Scientist: The target is terminase, with this sequence: MVPNANARHFLLKAKQRDLIAAAGGIERAASVCSYGKSTVGRWANSDSPELMPLDAIFALEEETGRFDLSEAIASARGRRFAETEVAASDNVSVMASHAEAVVQMGELMTAGALAFADGKLTPAEASQIDKALAGVERSLAEYRKVVASVRGQGGLSLVGGGVA

The starting minibinder is: SEEEEKELQEVIEIGAEIQEALIKYPNDPEKLKKKLKKDLKKLDGYEKSPFRDKARRLKRNAKKLIKLAEKKMQ

Computed backbone of the complex, before any changes:
């Protein structure tokens, strides 16, 4: 459901205030986005009608890692925020995450096969296994994020569809 | 795109074949080497693909395993 114009404005003002607070307050936010303190103060003040300009949104959201304001803008138009960091998953990104897990697991299996071939496990070989383990952990964590996104959007349809 | 999905599926399947070969032939290095050489040749087909970096990593792993198999055949 898309909010009306008054509800949209109040939501955006609230999200601006939250973003400025997340950046460390009016003075720090002003430094980050290169605007004056009084200007940023008006953006944070619920009695002021002023909305921050797009370049300030980009600077502050990048600094804080919080995208609530951009999401509110998209949601007001009935759109979903699509991005590489928290975007909905598409077919290629799901399959690429799976492929990365396959590649990383292969690197672990290879490291193990090499390390165990001589009947001893040296500290150098253990270190190489540990590096491969770290790669697997990272790939699985990323894959789980993508899987969670697919669950949250109600699934995906893949081109190949069938069972081989 | 459909073409990208098909190429990714192919790379995924080749990666699975490499893993399966290592599991299936732990005591048959001649069969392991033969299977992995086939997989290497398939992976050569992806040098111009958007997924060539994944294919190259699979090739590197397959080559290491082929060397291990050759050592076991001595």

All structures and binding outcomes here are computed predictions, not laboratory measurements.

The first round gives the binder leucine in place of Glu5, serine in place of Gly15, phenylalanine in place of Leu58 and serine in place of Leu65. Is it predicted to bind less well?

Colleague: Glu5 hydrogen-bonds to target Asn91 and the Val159 backbone, and rests against Met95. Gly15 grazes target Val102, Leu58 meets Val103, and Leu65 meets Thr110. Yes, predicted binding is far worse. No reliable pose emerges, and no single mutation can be blamed. The starting design remains our template, the best so far.

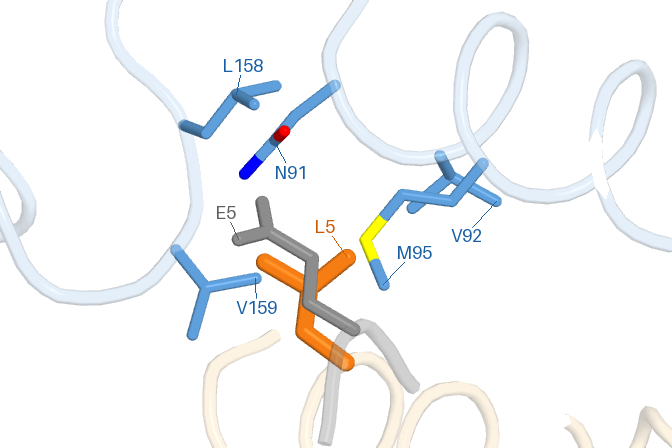
Leucine in place of Glu5 near target Asn91 and Met95, with the old side chain gray, the new one orange and target residues blue. These views use one predicted model apiece and draw its polar contacts as dashes; only those that persist from model to model count as bonds in the text.

Scientist: Suppose we put lysine in place of Glu5, the partner of target Asn91. Would that be an upgrade?

Colleague: No, a predicted downgrade, with no dependable pose. Lysine reverses the charge and probably cannot reproduce glutamate's hydrogen bonds.

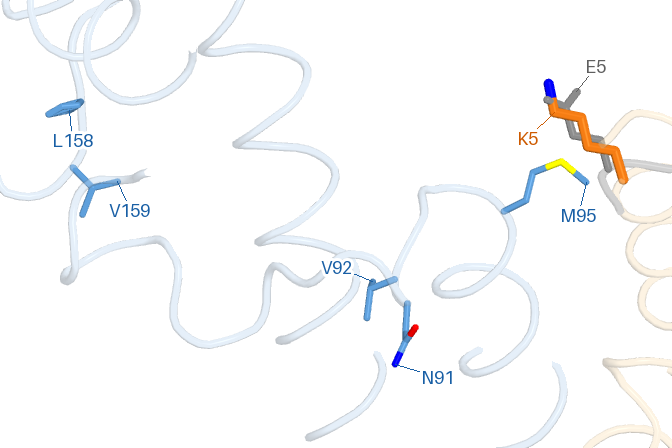
Lysine in place of Glu5, near target Asn91, Met95 and Val159.

Scientist: I'm tempted to skip asparagine in place of Leu22, which lies against target Met109. Would I miss a better binder?

Colleague: No, predicted binding is about the same, so the template stays. Asparagine also meets Met109, suggesting this contact doesn't require a hydrophobic side chain.

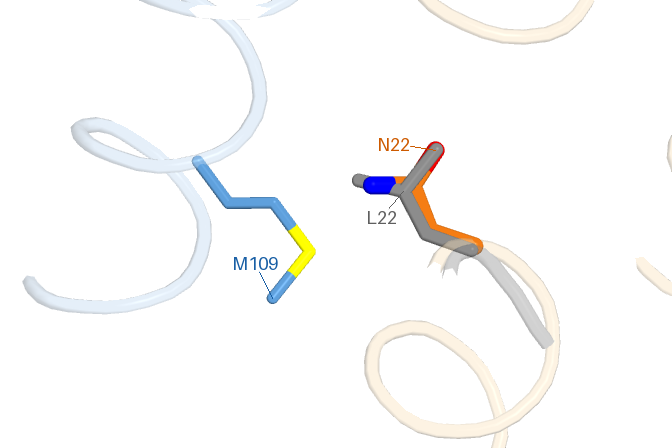
Asparagine in place of Leu22, beside target Met109.

Scientist: Take histidine in place of Ser1, isoleucine in place of Glu5, phenylalanine in place of Leu22 and valine in place of Leu68. Does modelled binding suffer?

Colleague: Ser1 brushes target Val92, Glu5 bonds to Asn91, Leu22 meets Met109, and Leu68 meets Ala113. Yes, modelled binding declines, and the placement is uncertain. Losing Glu5 may contribute, but this round doesn't isolate it.

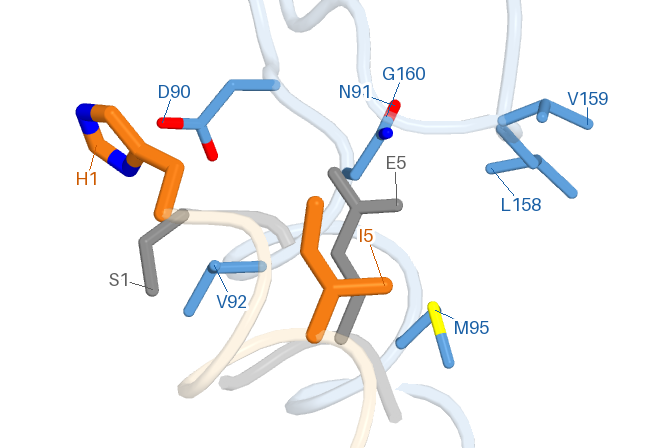
Isoleucine in place of Glu5 and histidine in place of Ser1, near target Asn91 and Val92.

Scientist: Would it be an upgrade to combine tyrosine in place of Glu4, tyrosine in place of Gly15, tryptophan in place of Lys54 and tyrosine in place of Arg57?

Colleague: Glu4 and Gly15 skim target Val92 and Val102. Lys54 and Arg57 form salt bridges with target Glu100, and Arg57 with Glu107 too. No, it's a large predicted downgrade, without a trustworthy pose. Lost charge pairing and crowding by aromatic rings are both plausible causes.

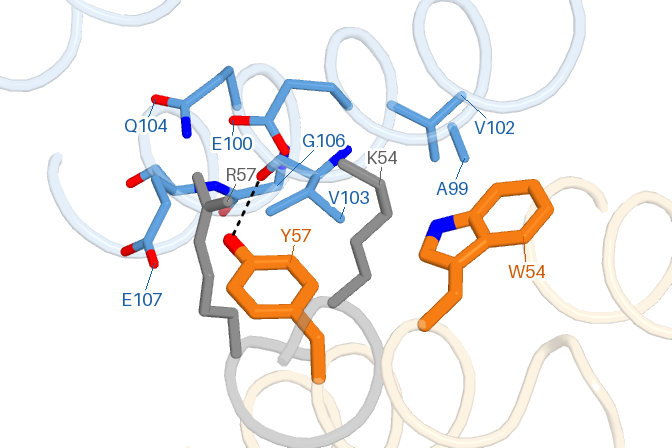
Tyrosine in place of Arg57 and tryptophan in place of Lys54, near target Glu100 and Glu107.

Scientist: Ile12 nestles against target Met95, His98 and Ala99. If I drop methionine in place of Ile12, am I missing an improvement?

Colleague: No, drop it; computed binding declines. The new contacts are uncertain, but branched isoleucine may fill that patch better than flexible methionine.

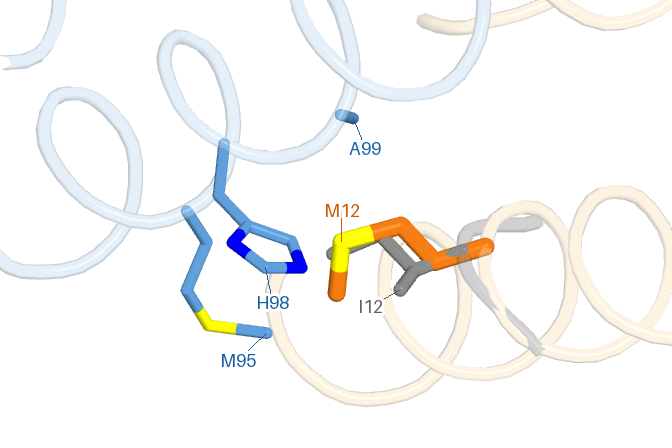
Methionine in place of Ile12, beside target Met95, His98 and Ala99.

Scientist: Lys54 touches target Ala99 as well as pairing with Glu100. Does the variant with glutamate in place of Lys54 bind less well?

Colleague: Yes, far less well in the prediction, and it finds no convincing pose. A negative charge facing target Glu100 probably turns attraction into repulsion.

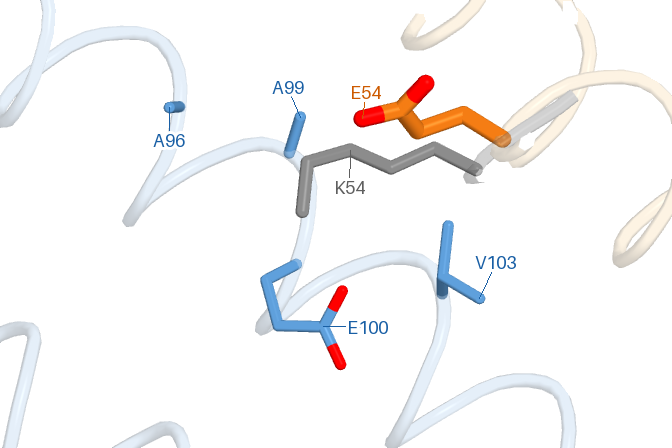
Glutamate in place of Lys54, near target Ala99 and Glu100.

Scientist: Suppose we use glutamine in place of Asn61, which leans on target Glu107. Is that an upgrade?

Colleague: Yes, a predicted upgrade, and it becomes the template. Gln61 hydrogen-bonds to the target's Val103 backbone and to Glu107, and lies against Gly106 and Glu107. Its extra methylene probably provides the necessary reach. Elsewhere, Leu22 gains contact with target Ala113 and Leu68 with Leu114, while Arg57 loses its bridge to Glu107.

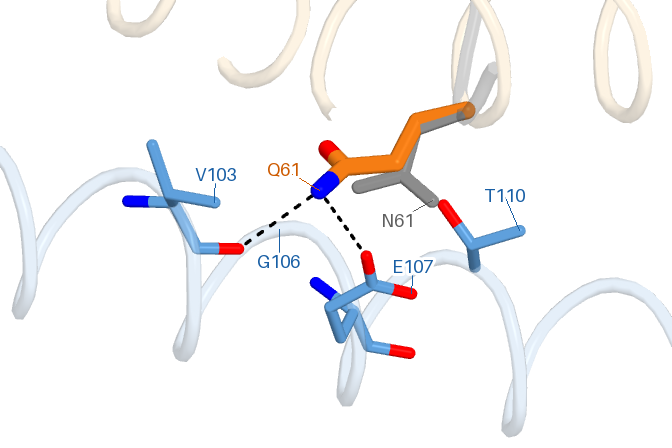
Glutamine in place of Asn61, beside target Val103, Gly106 and Glu107.

Scientist: Val11 has no consistent contact with the target. Would dropping isoleucine in place of Val11 mean missing a better binder?

Colleague: Yes, keep it; predicted binding is far better, making this the new template. Ile11 has no consistent contact either, though Leu8 trades target Ala99 for Val92. The larger side chain might adjust the binder's internal packing, but the contacts don't explain so large a gain.

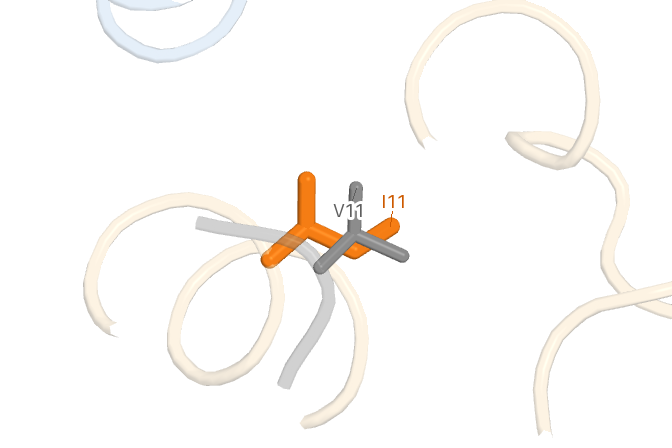
Isoleucine in place of Val11, with no target residue close enough to draw.

Scientist: Leu36, on the binder's second helix, also lacks a regular target partner. Does alanine in place of Leu36 weaken predicted binding?

Colleague: No, it's expected to bind about as well, and the template stands. Ala36 stays off the interface, while Gln19 gains target Gly106 and Leu8 loses Val92. Leucine's bulk seems dispensable here.

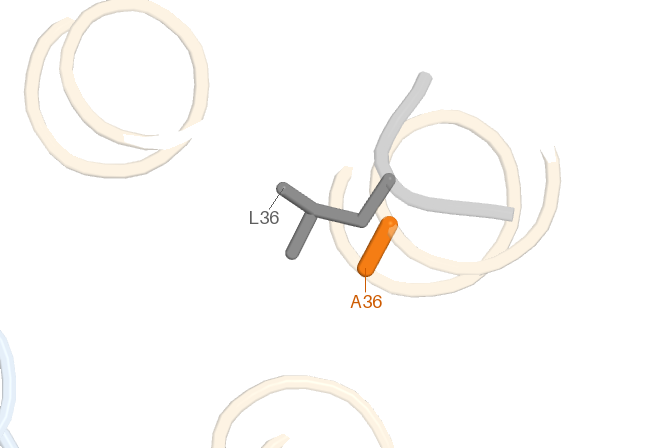
Alanine in place of Leu36, with no target residue near enough to show.

Scientist: Consider glutamine in place of Glu5, aspartate in place of Glu13, histidine in place of Gln61 and proline in place of Leu68. An upgrade?

Colleague: Glu5 bonds to target Asn91, and Gln61 to Val103 and Glu107. Leu68 covers target Ala113, Leu114 and Ala117, while Glu13 has no lasting contact. No, it's a large modelled downgrade, with the pose unresolved. Proline may disrupt the third helix and hydrogen bonds may be lost, but the effects can't be separated.

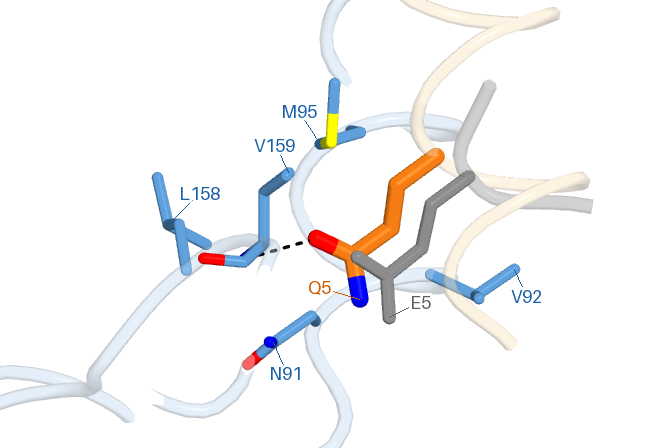
Glutamine in place of Glu5, near target Asn91 and Met95.

Scientist: Ala16 only just reaches target Val102. Would I lose a better binder by discarding leucine in place of Ala16?

Colleague: No, computed binding is about the same, so Ala16 stays. Leucine settles against Val102 and Gln19 picks up target Gly106, but the added contact apparently brings little benefit.

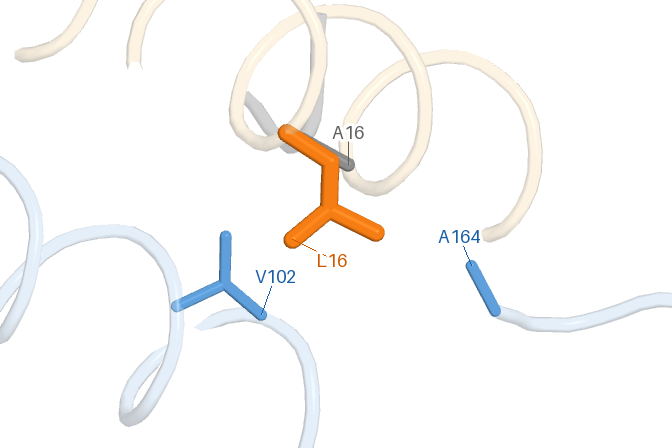
Leucine in place of Ala16, near target Val102 and Ala164.

Scientist: Does predicted binding fall with lysine in place of Glu5, glutamate in place of Lys24, glutamate in place of Arg57 and arginine in place of Gln61?

Colleague: Glu5 and Gln61 make those same hydrogen bonds, Lys24 has no regular target partner, and Arg57 pairs with target Glu100 and touches Val103. Yes, predicted binding falls sharply, leaving no credible pose. Glu57 could repel the target's glutamates, though Lys5 was already unfavorable alone.

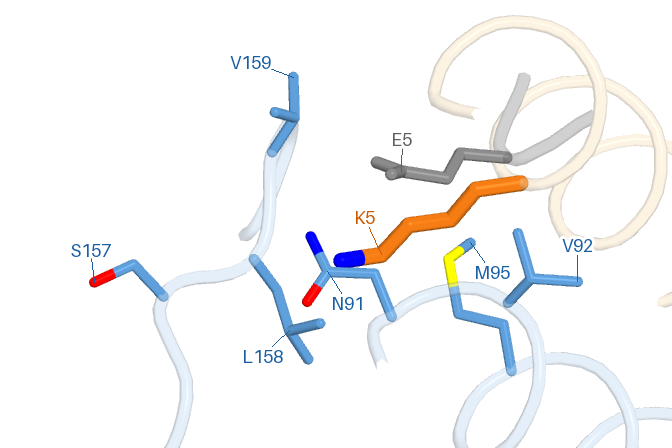
Lysine in place of Glu5, with the variant laid onto the earlier design's pose near target Asn91 and Met95.

Scientist: Suppose we combine aspartate in place of Glu2, asparagine in place of Leu22, alanine in place of Leu36 and leucine in place of Tyr46. Would that be an upgrade?

Colleague: Of those, only Leu22 consistently touches the target, at Met109. Yes, it's a predicted upgrade, and all four enter the template. Asn22 hydrogen-bonds to the Met109 backbone, Asp2 grazes target Val159, and Ala36 and Leu46 stay off the interface. Gln19 shifts its hydrogen bond from the backbone of target Val102 to that of Gly106 and also bonds to Thr110, while Gln61 loses its bond to Glu107.

That rearrangement may help, but no mutation earns the credit alone. Asn22 and Ala36 each made little difference when tried singly.

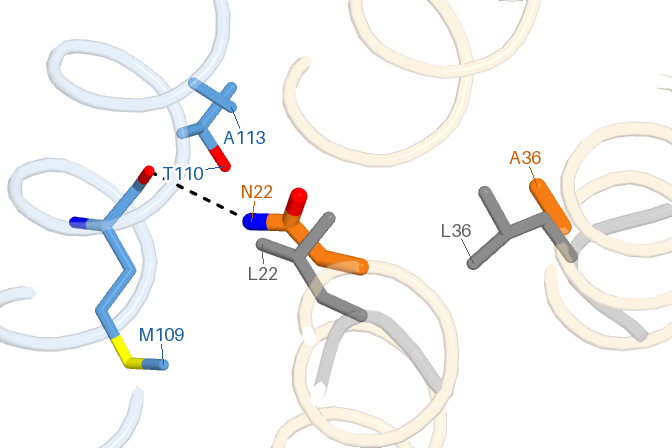
Asparagine in place of Leu22 and alanine in place of Leu36, with target Met109, Thr110 and Ala113.

Scientist: I'm tempted to leave out leucine in place of Ile23, which rests on target Met109. Would I miss an improvement?

Colleague: No, predicted binding is much the same, and the template keeps Ile23. Leucine also meets Met109, so either hydrophobic shape seems to serve.

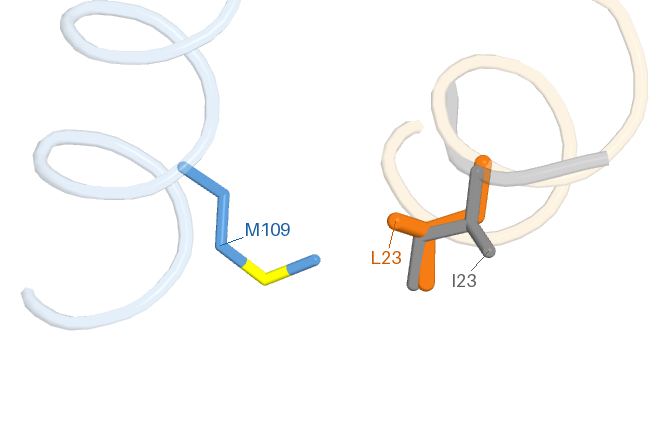
Leucine in place of Ile23, beside target Met109.

Scientist: Leu8 sits against target Val92, Met95 and Ala96. With tyrosine in place of Leu8, does the design bind less well?

Colleague: Yes, it's predicted to bind less well, so Leu8 stays. Tyrosine keeps Met95 and Ala96 but exchanges Val92 for target Ala99. Its large ring and polar tip probably suit this nonpolar patch less well.

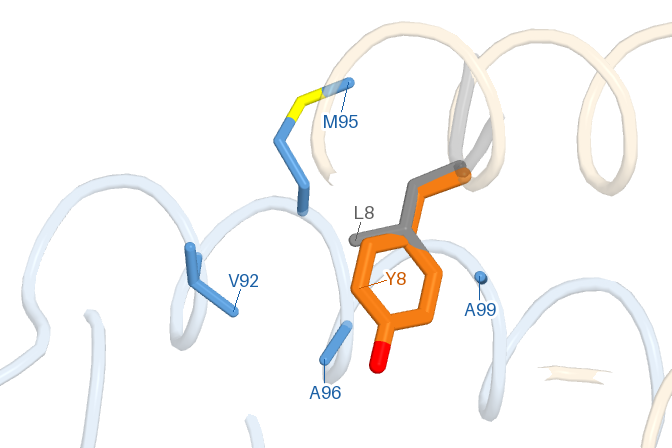
Tyrosine in place of Leu8, near target Val92, Met95, Ala96 and Ala99.

Scientist: Which design comes out best overall?

Colleague: The template carrying Asp2, Ile11, Asn22, Ala36, Leu46 and Gln61. It has a confidently modelled interface and is predicted to bind far better than the start.

Its sequence is: SDEEEKELQEIIEIGAEIQEANIKYPNDPEKLKKKAKKDLKKLDGLEKSPFRDKARRLKRQAKKLIKLAEKKMQ

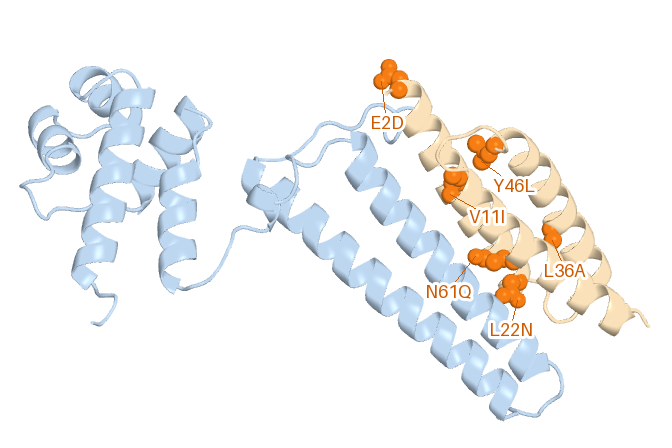
The whole final complex, with the target pale blue, the binder pale orange and side chains that differ from the start as orange spheres.

Scientist: So what does this target want from a binder?

Colleague: The predictions favor the binder's first and third helices lying along the target helix from Asn91 to Ala117. Aliphatic side chains supply the packing: Leu8 and Ile12 cover the target's Val92 to Ala99 stretch, isoleucine or leucine at 23 meets Met109, and Leu58, Leu65 and Leu68 follow the target from Val103 to Leu114. Away from direct contact, isoleucine is favored at binder position 11.

They also favor positive charge at binder positions 54 and 57, facing target Glu100 and Glu107, with the clearest evidence for Lys54. Hydrogen bonds come from Glu5 to target Asn91, and from the amides of Gln19, Asn22 and Gln61 to the target backbone.

They argue against negative charge at binder position 54, lysine at 5, tyrosine at 8 and methionine at 12. Glutamate at 57 and proline at 68 also look risky, though both appear only alongside other mutations.